Q: An arginine stands out on the strand this binder pairs with. The target is bacterial UDP-N-acetylglucosamine kinase, possibly just one domain: MSPNVYIVAGPNGAGKTTFAREFLPNYVKCLEFANADLIAEGISPFSPEQAAIRAGRLMIEQIHLLANRSSDFGFETTLAGKSYVRLLADLKSKDYRIYLYFL

The starting minibinder is: QRSRLSFPVILIERDESGRIVIDINDFSLRRGRLLRRHYELSIPPAELLRAVAALIEEIRKRRSLRRVVRRFQ

Predicted structure:
């Protein structure tokens, strides 16, 4: 059975985290979730923008760890730039079903 | 907190022949009614990156996703 990845996409302020917190555990029964903003706040709670680059790198590492285990997981993104196109190709090479929810 | 005009849901999977199937559900809310426009695209794996990039571009520009389907058929 192919593993699933649930990607919540949209601009900042679109409600991605709120949607993901309700949708992933309750509707698709997925408890694994990668979120760079939450990582940044964990590293630097009073100035998360100072941790943004490091948090983004850590999120990508978490995604690769989850994908190497063929775990179902979700993450949120703006889909800015072209770097996420290669991430999608990597997930597809691991036979992931990719669900993309645009907010 | 405005209502969204369009919220596409896209599923990307591999079929039994090894081709990439992209299932596109373009949901929109107009005058209180939920509308669904459904497209399906079947492409070789080598075209995946180009197709996804084109879909993201059309979504950001709030254009019809049918344009991508036509381009890749």

How do they meet?

A: The binder's first strand runs along target residues R97 to F102, with binder E13 forming a salt bridge to that arginine, R97. Its first helix lies against target L79, V85, L88, A89 and K92. All structures and binding effects here are computed, with nothing measured.

Q: Does the binder edit E13D give better affinity than the start?

A: Yes, predicted affinity is far better, and the edit stays. D13 keeps the salt bridge to target R97 and also packs against it. The charge is unchanged, so the shorter side chain probably fits better.

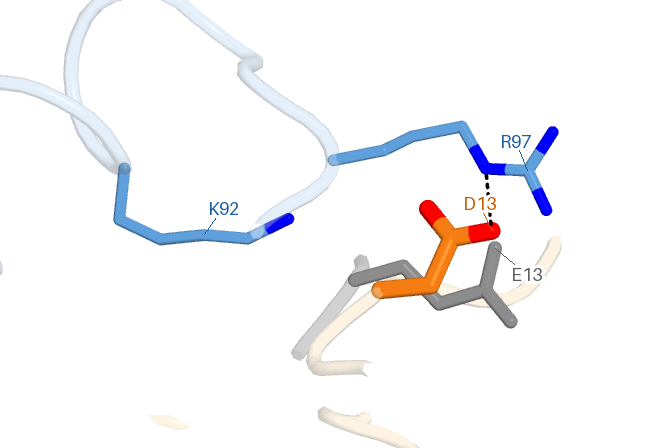
E13D near target K92 and R97, with the old side chain gray, the new one orange and target residues blue. In every panel, a dashed line is a polar contact in that particular model; some don't hold up in repeat predictions, and the text doesn't count them.

Q: Is L11Q beneficial, detrimental or neutral?

A: Strongly detrimental in the predictions, so it is dropped. Glutamine still touches target Y99, as leucine does, but a polar amide is probably a poorer partner for that ring.

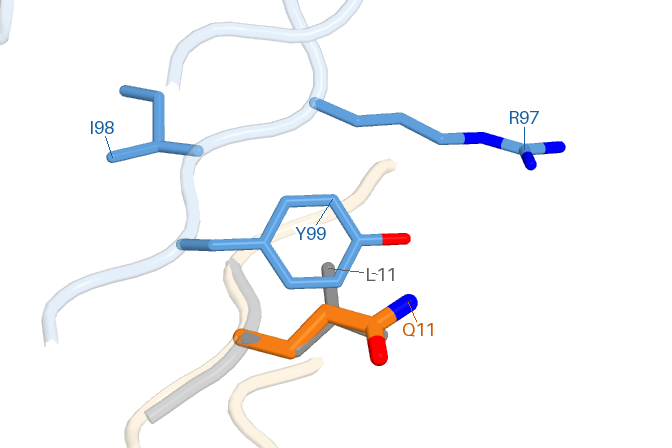
L11Q beside target R97, I98 and Y99.

Q: What happens to binding in the P8T variant?

A: It likely goes up, and T8 is carried forward. This strand position keeps its backbone hydrogen bond to target F102 but stops packing on it, while binder F7 gains contact with target L103. Threonine generally suits strands better than proline, which may explain the gain.

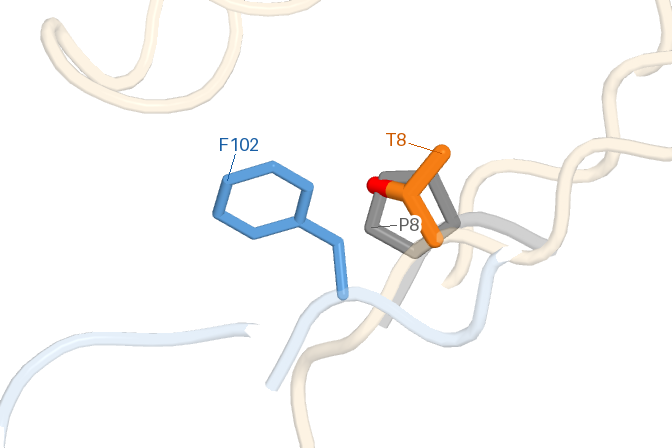
P8T beside target F102.

Q: Does R66E make the binder stick better?

A: No, predicted binding stays roughly where it is, so R66 remains. Neither side chain, on the binder's second helix, makes steady contact with the target.

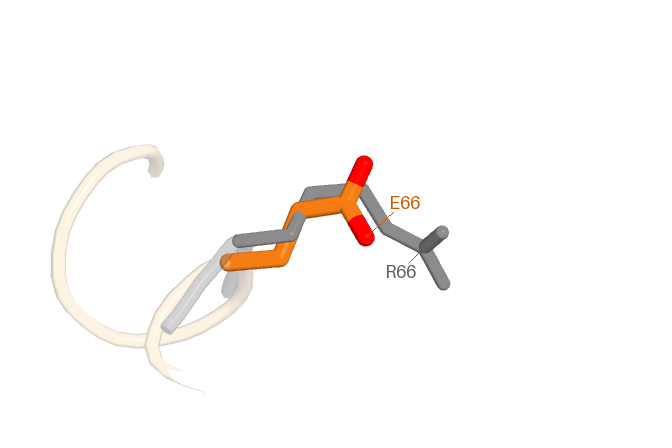
R66E, with no target residue close enough to draw.

Q: Where does F7Y with R60F belong: stronger binder, weaker binder or no change?

A: Weaker binder, as modelled, and neither edit stays. Y7 rests on target L103 just as F7 does. On the first helix, F60 packs against target L79 and A80 but gives up arginine's hydrogen bonds to the backbone of T78 and L79. That loss may outweigh a new salt bridge from binder D13 to target K92, though the edits cannot be judged separately.

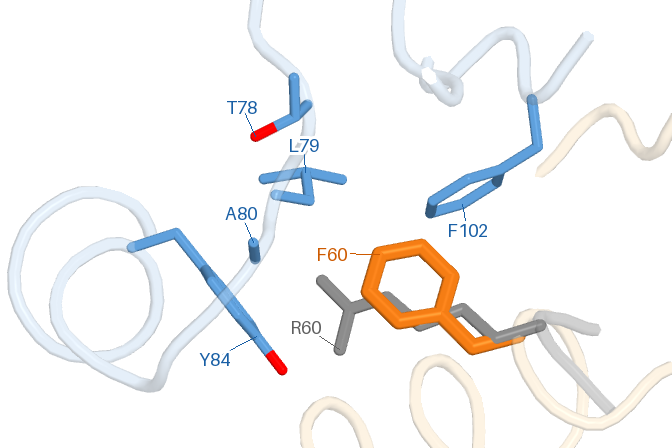
R60F among target T78, L79, A80, Y84 and F102.

Q: In which direction does L49K push binding?

A: Neither way appreciably in the predictions, so L49 remains. Lysine touches the same target helix residues, V85 and A89, perhaps because its long carbon chain can stand in for leucine. The bridge from binder D13 to target K92 appears here too.

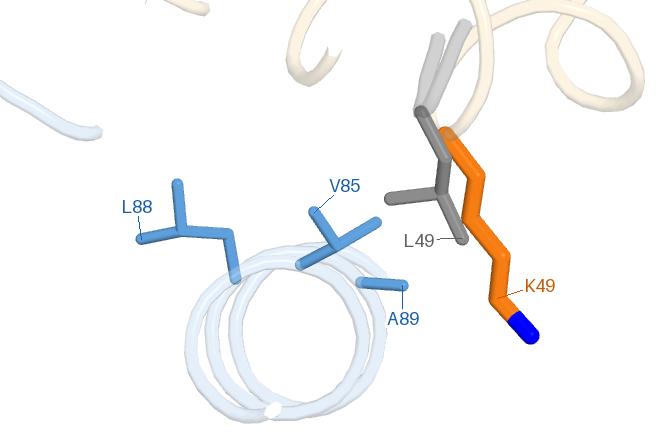
L49K facing target V85, L88 and A89.

Q: Does I12A improve affinity over the best design so far?

A: No, predicted affinity is far poorer, and I12 remains. Isoleucine packs on target I98 and pairs with its backbone, whereas the alanine variant cannot be placed on the target with confidence. That suggests the hydrophobic bulk helps anchor the strand.

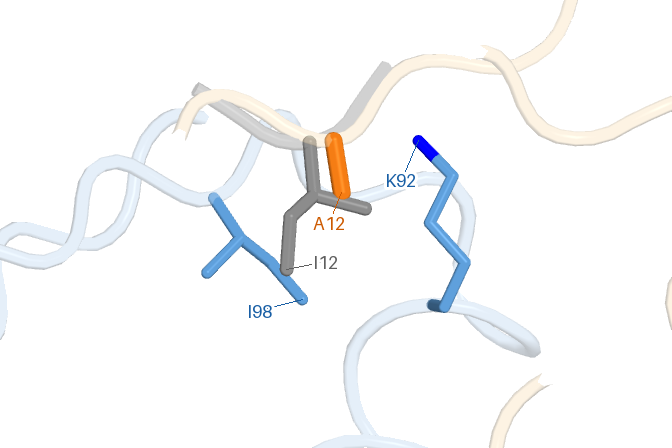
I12A near target K92 and I98.

Q: Which label fits L11W: beneficial, detrimental or neutral?

A: Detrimental, by a large computed margin, so it is discarded. In the best design so far, L11 lies against target R97 and Y99. Tryptophan keeps only Y99, and may be too bulky to settle between them.

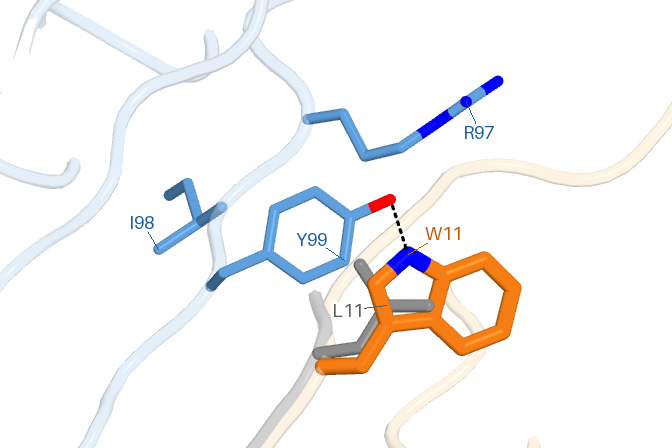
L11W beside target R97, I98 and Y99.

Q: What becomes of binding with L11F and D13E together?

A: It likely falls sharply, and both are dropped. F11 keeps contact with target R97 and Y99, while E13 keeps the salt bridge to R97 but no longer packs against it. Reversing the earlier gain at position 13 could account for the fall, leaving phenylalanine's share unclear.

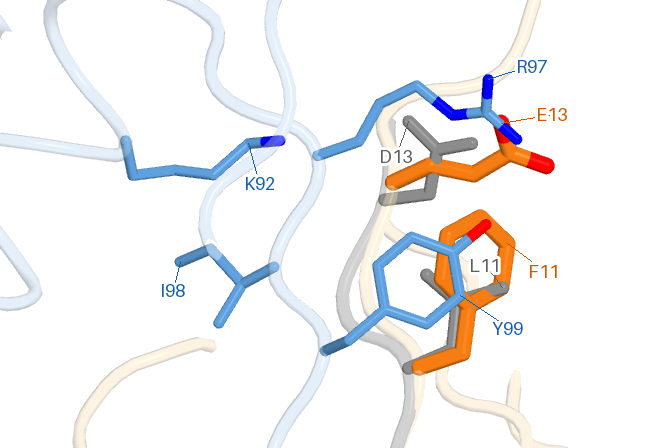
L11F and D13E near target K92, R97, I98 and Y99.

Q: Does D13R help the binder hold on?

A: No, it makes predicted binding worse, so D13 remains. Arginine still touches target R97, but replaces the salt bridge with neighbouring positive charges that presumably repel.

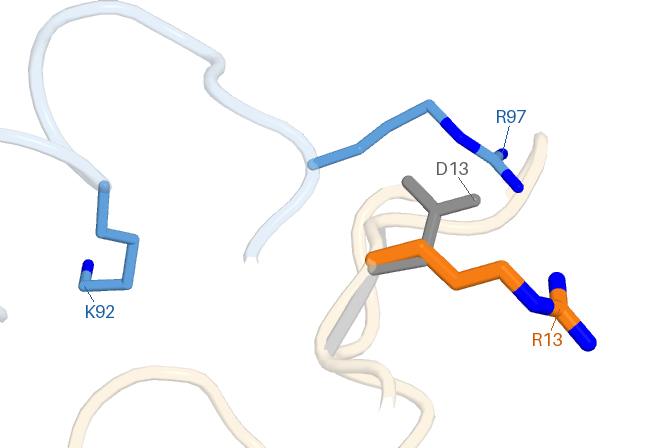
D13R near target K92 and R97.

Q: Is F7L with I59L a stronger binder, a weaker one or unchanged?

A: A stronger one in the predictions, and both edits stay. Position 7 shifts from target L103 to Y101, while helix position 59 remains on target F102. Binder D13 gains the bridge to target K92, L48 reaches target A89 and V52 reaches target V85, though binder I56 leaves target Y84. The helix may seat better, but neither edit can be credited alone.

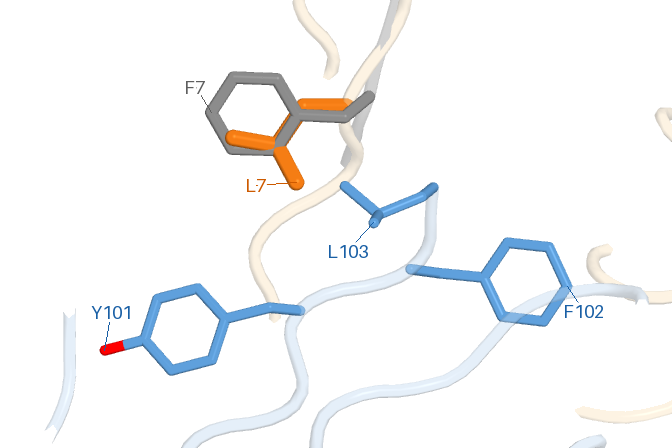
F7L near target Y101, F102 and L103.

Q: Which way do V52L and E58A together push binding?

A: Upward, as computed, and both are carried forward. Position 52 keeps target L88 and trades V85 for A89. Binder L49 gains target R86, while binder R60 loses its hydrogen bond to the target L79 backbone. Position 58 has no steady target contact either way. Leucine may fill the space between the helices better, and alanine may steady the binder's helix, but their effects are not separated.

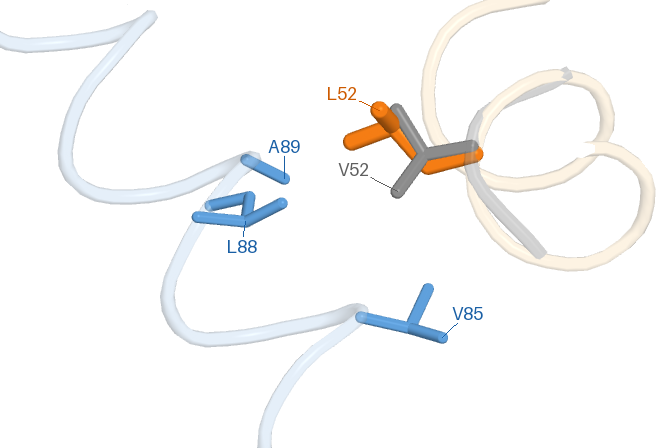
V52L facing target V85, L88 and A89.

Q: Does L7M give better affinity than the best design so far?

A: No, predicted affinity is about equal, so L7 remains. Methionine reaches target F19 and L103 as well as Y101, while binder R14 loses a hydrogen bond to the target K92 backbone. The wider reach brings no net gain.

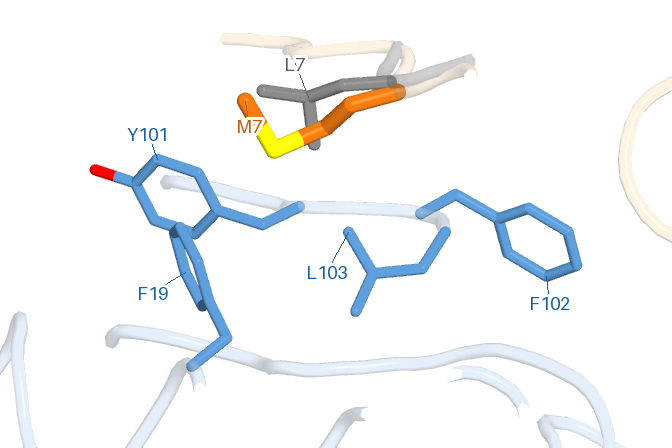
L7M among target F19, Y101, F102 and L103.

Q: Would you call L11V beneficial, detrimental or neutral?

A: Neutral in the predictions, and it is not kept. Valine preserves the contacts with target R97 and Y99, though binder R14 again loses its bond to target K92. A compact aliphatic side chain seems sufficient here.

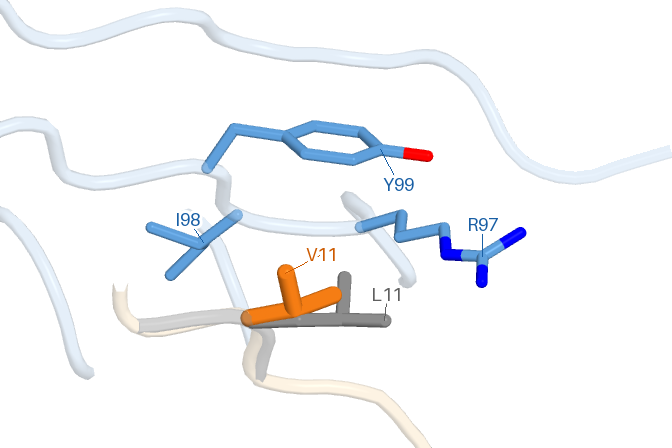
L11V beside target R97, I98 and Y99.

Q: What happens to binding when L11V comes with D13A?

A: It likely stays put, and neither is kept. V11 touches only target Y99. A13 still packs on target R97 but loses the salt bridges to K92 and R97. Since L11V alone is neutral, those bridges appear dispensable in this design, and shortness may matter more than negative charge.

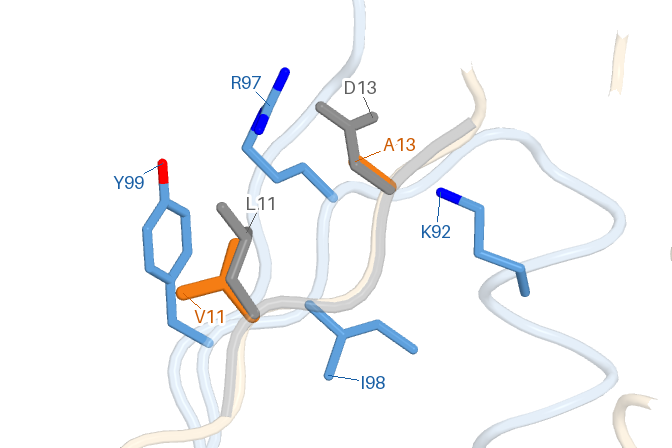
L11V and D13A near target K92, R97, I98 and Y99.

Q: Does L11V with H38S make the binder stick better?

A: No, modelled binding is about the same, so neither stays. V11 holds target R97 and Y99, and position 38, on the binder's third strand, has no steady target contact before or after. Binder R60 loses its hydrogen bond to the target T78 backbone without evident cost.

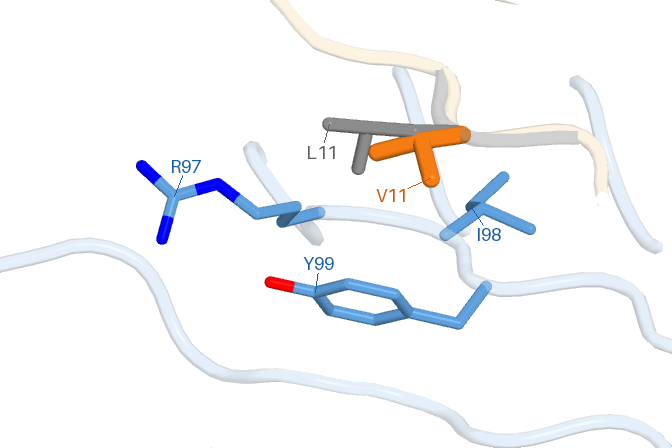
L11V next to target R97, I98 and Y99.

Q: Which design is best overall?

A: The one carrying F7L, P8T, E13D, V52L, E58A and I59L. It is predicted to bind far better than the start, with a confidently modelled interface. Its sequence is: QRSRLSLTVILIDRDESGRIVIDINDFSLRRGRLLRRHYELSIPPAELLRALAALIEALRKRRSLRRVVRRFQ

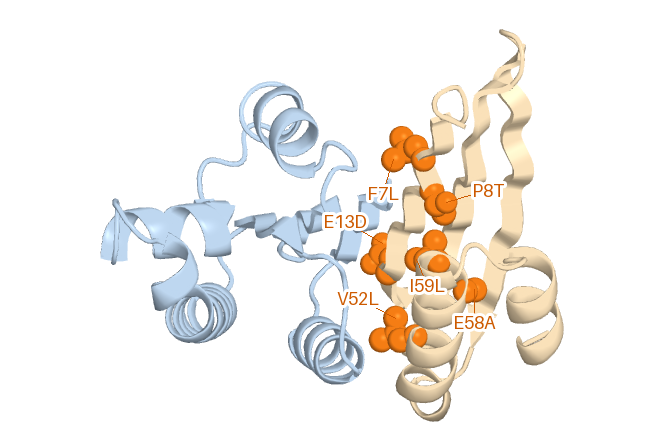
The final complex, with the target pale blue, the binder pale orange and side chains that differ from the start as orange spheres.

Q: What does this target want from a binder?

A: The predictions favor a strand whose positions 8, 10 and 12 pair with the backbone of target F102, L100 and I98. They prefer threonine to proline at 8, isoleucine to alanine at 12, leucine or valine at 11 against target Y99, and a short side chain such as aspartate at 13 beside target R97. Leucine and methionine serve equally at 7.

On the helix, the favored design has leucines at 48, 49 and 52 against the target's V85 to K92 stretch, although 49 tolerates lysine. Binder I56 covers target L79, L59 meets target F102, and R60 bonds to the target T78 backbone.

The predictions argue against glutamine or tryptophan at 11, alanine at 12, and glutamate or arginine at 13. Phenylalanine at 11 or 60 and tyrosine at 7 are suspect, but appear only in paired edits.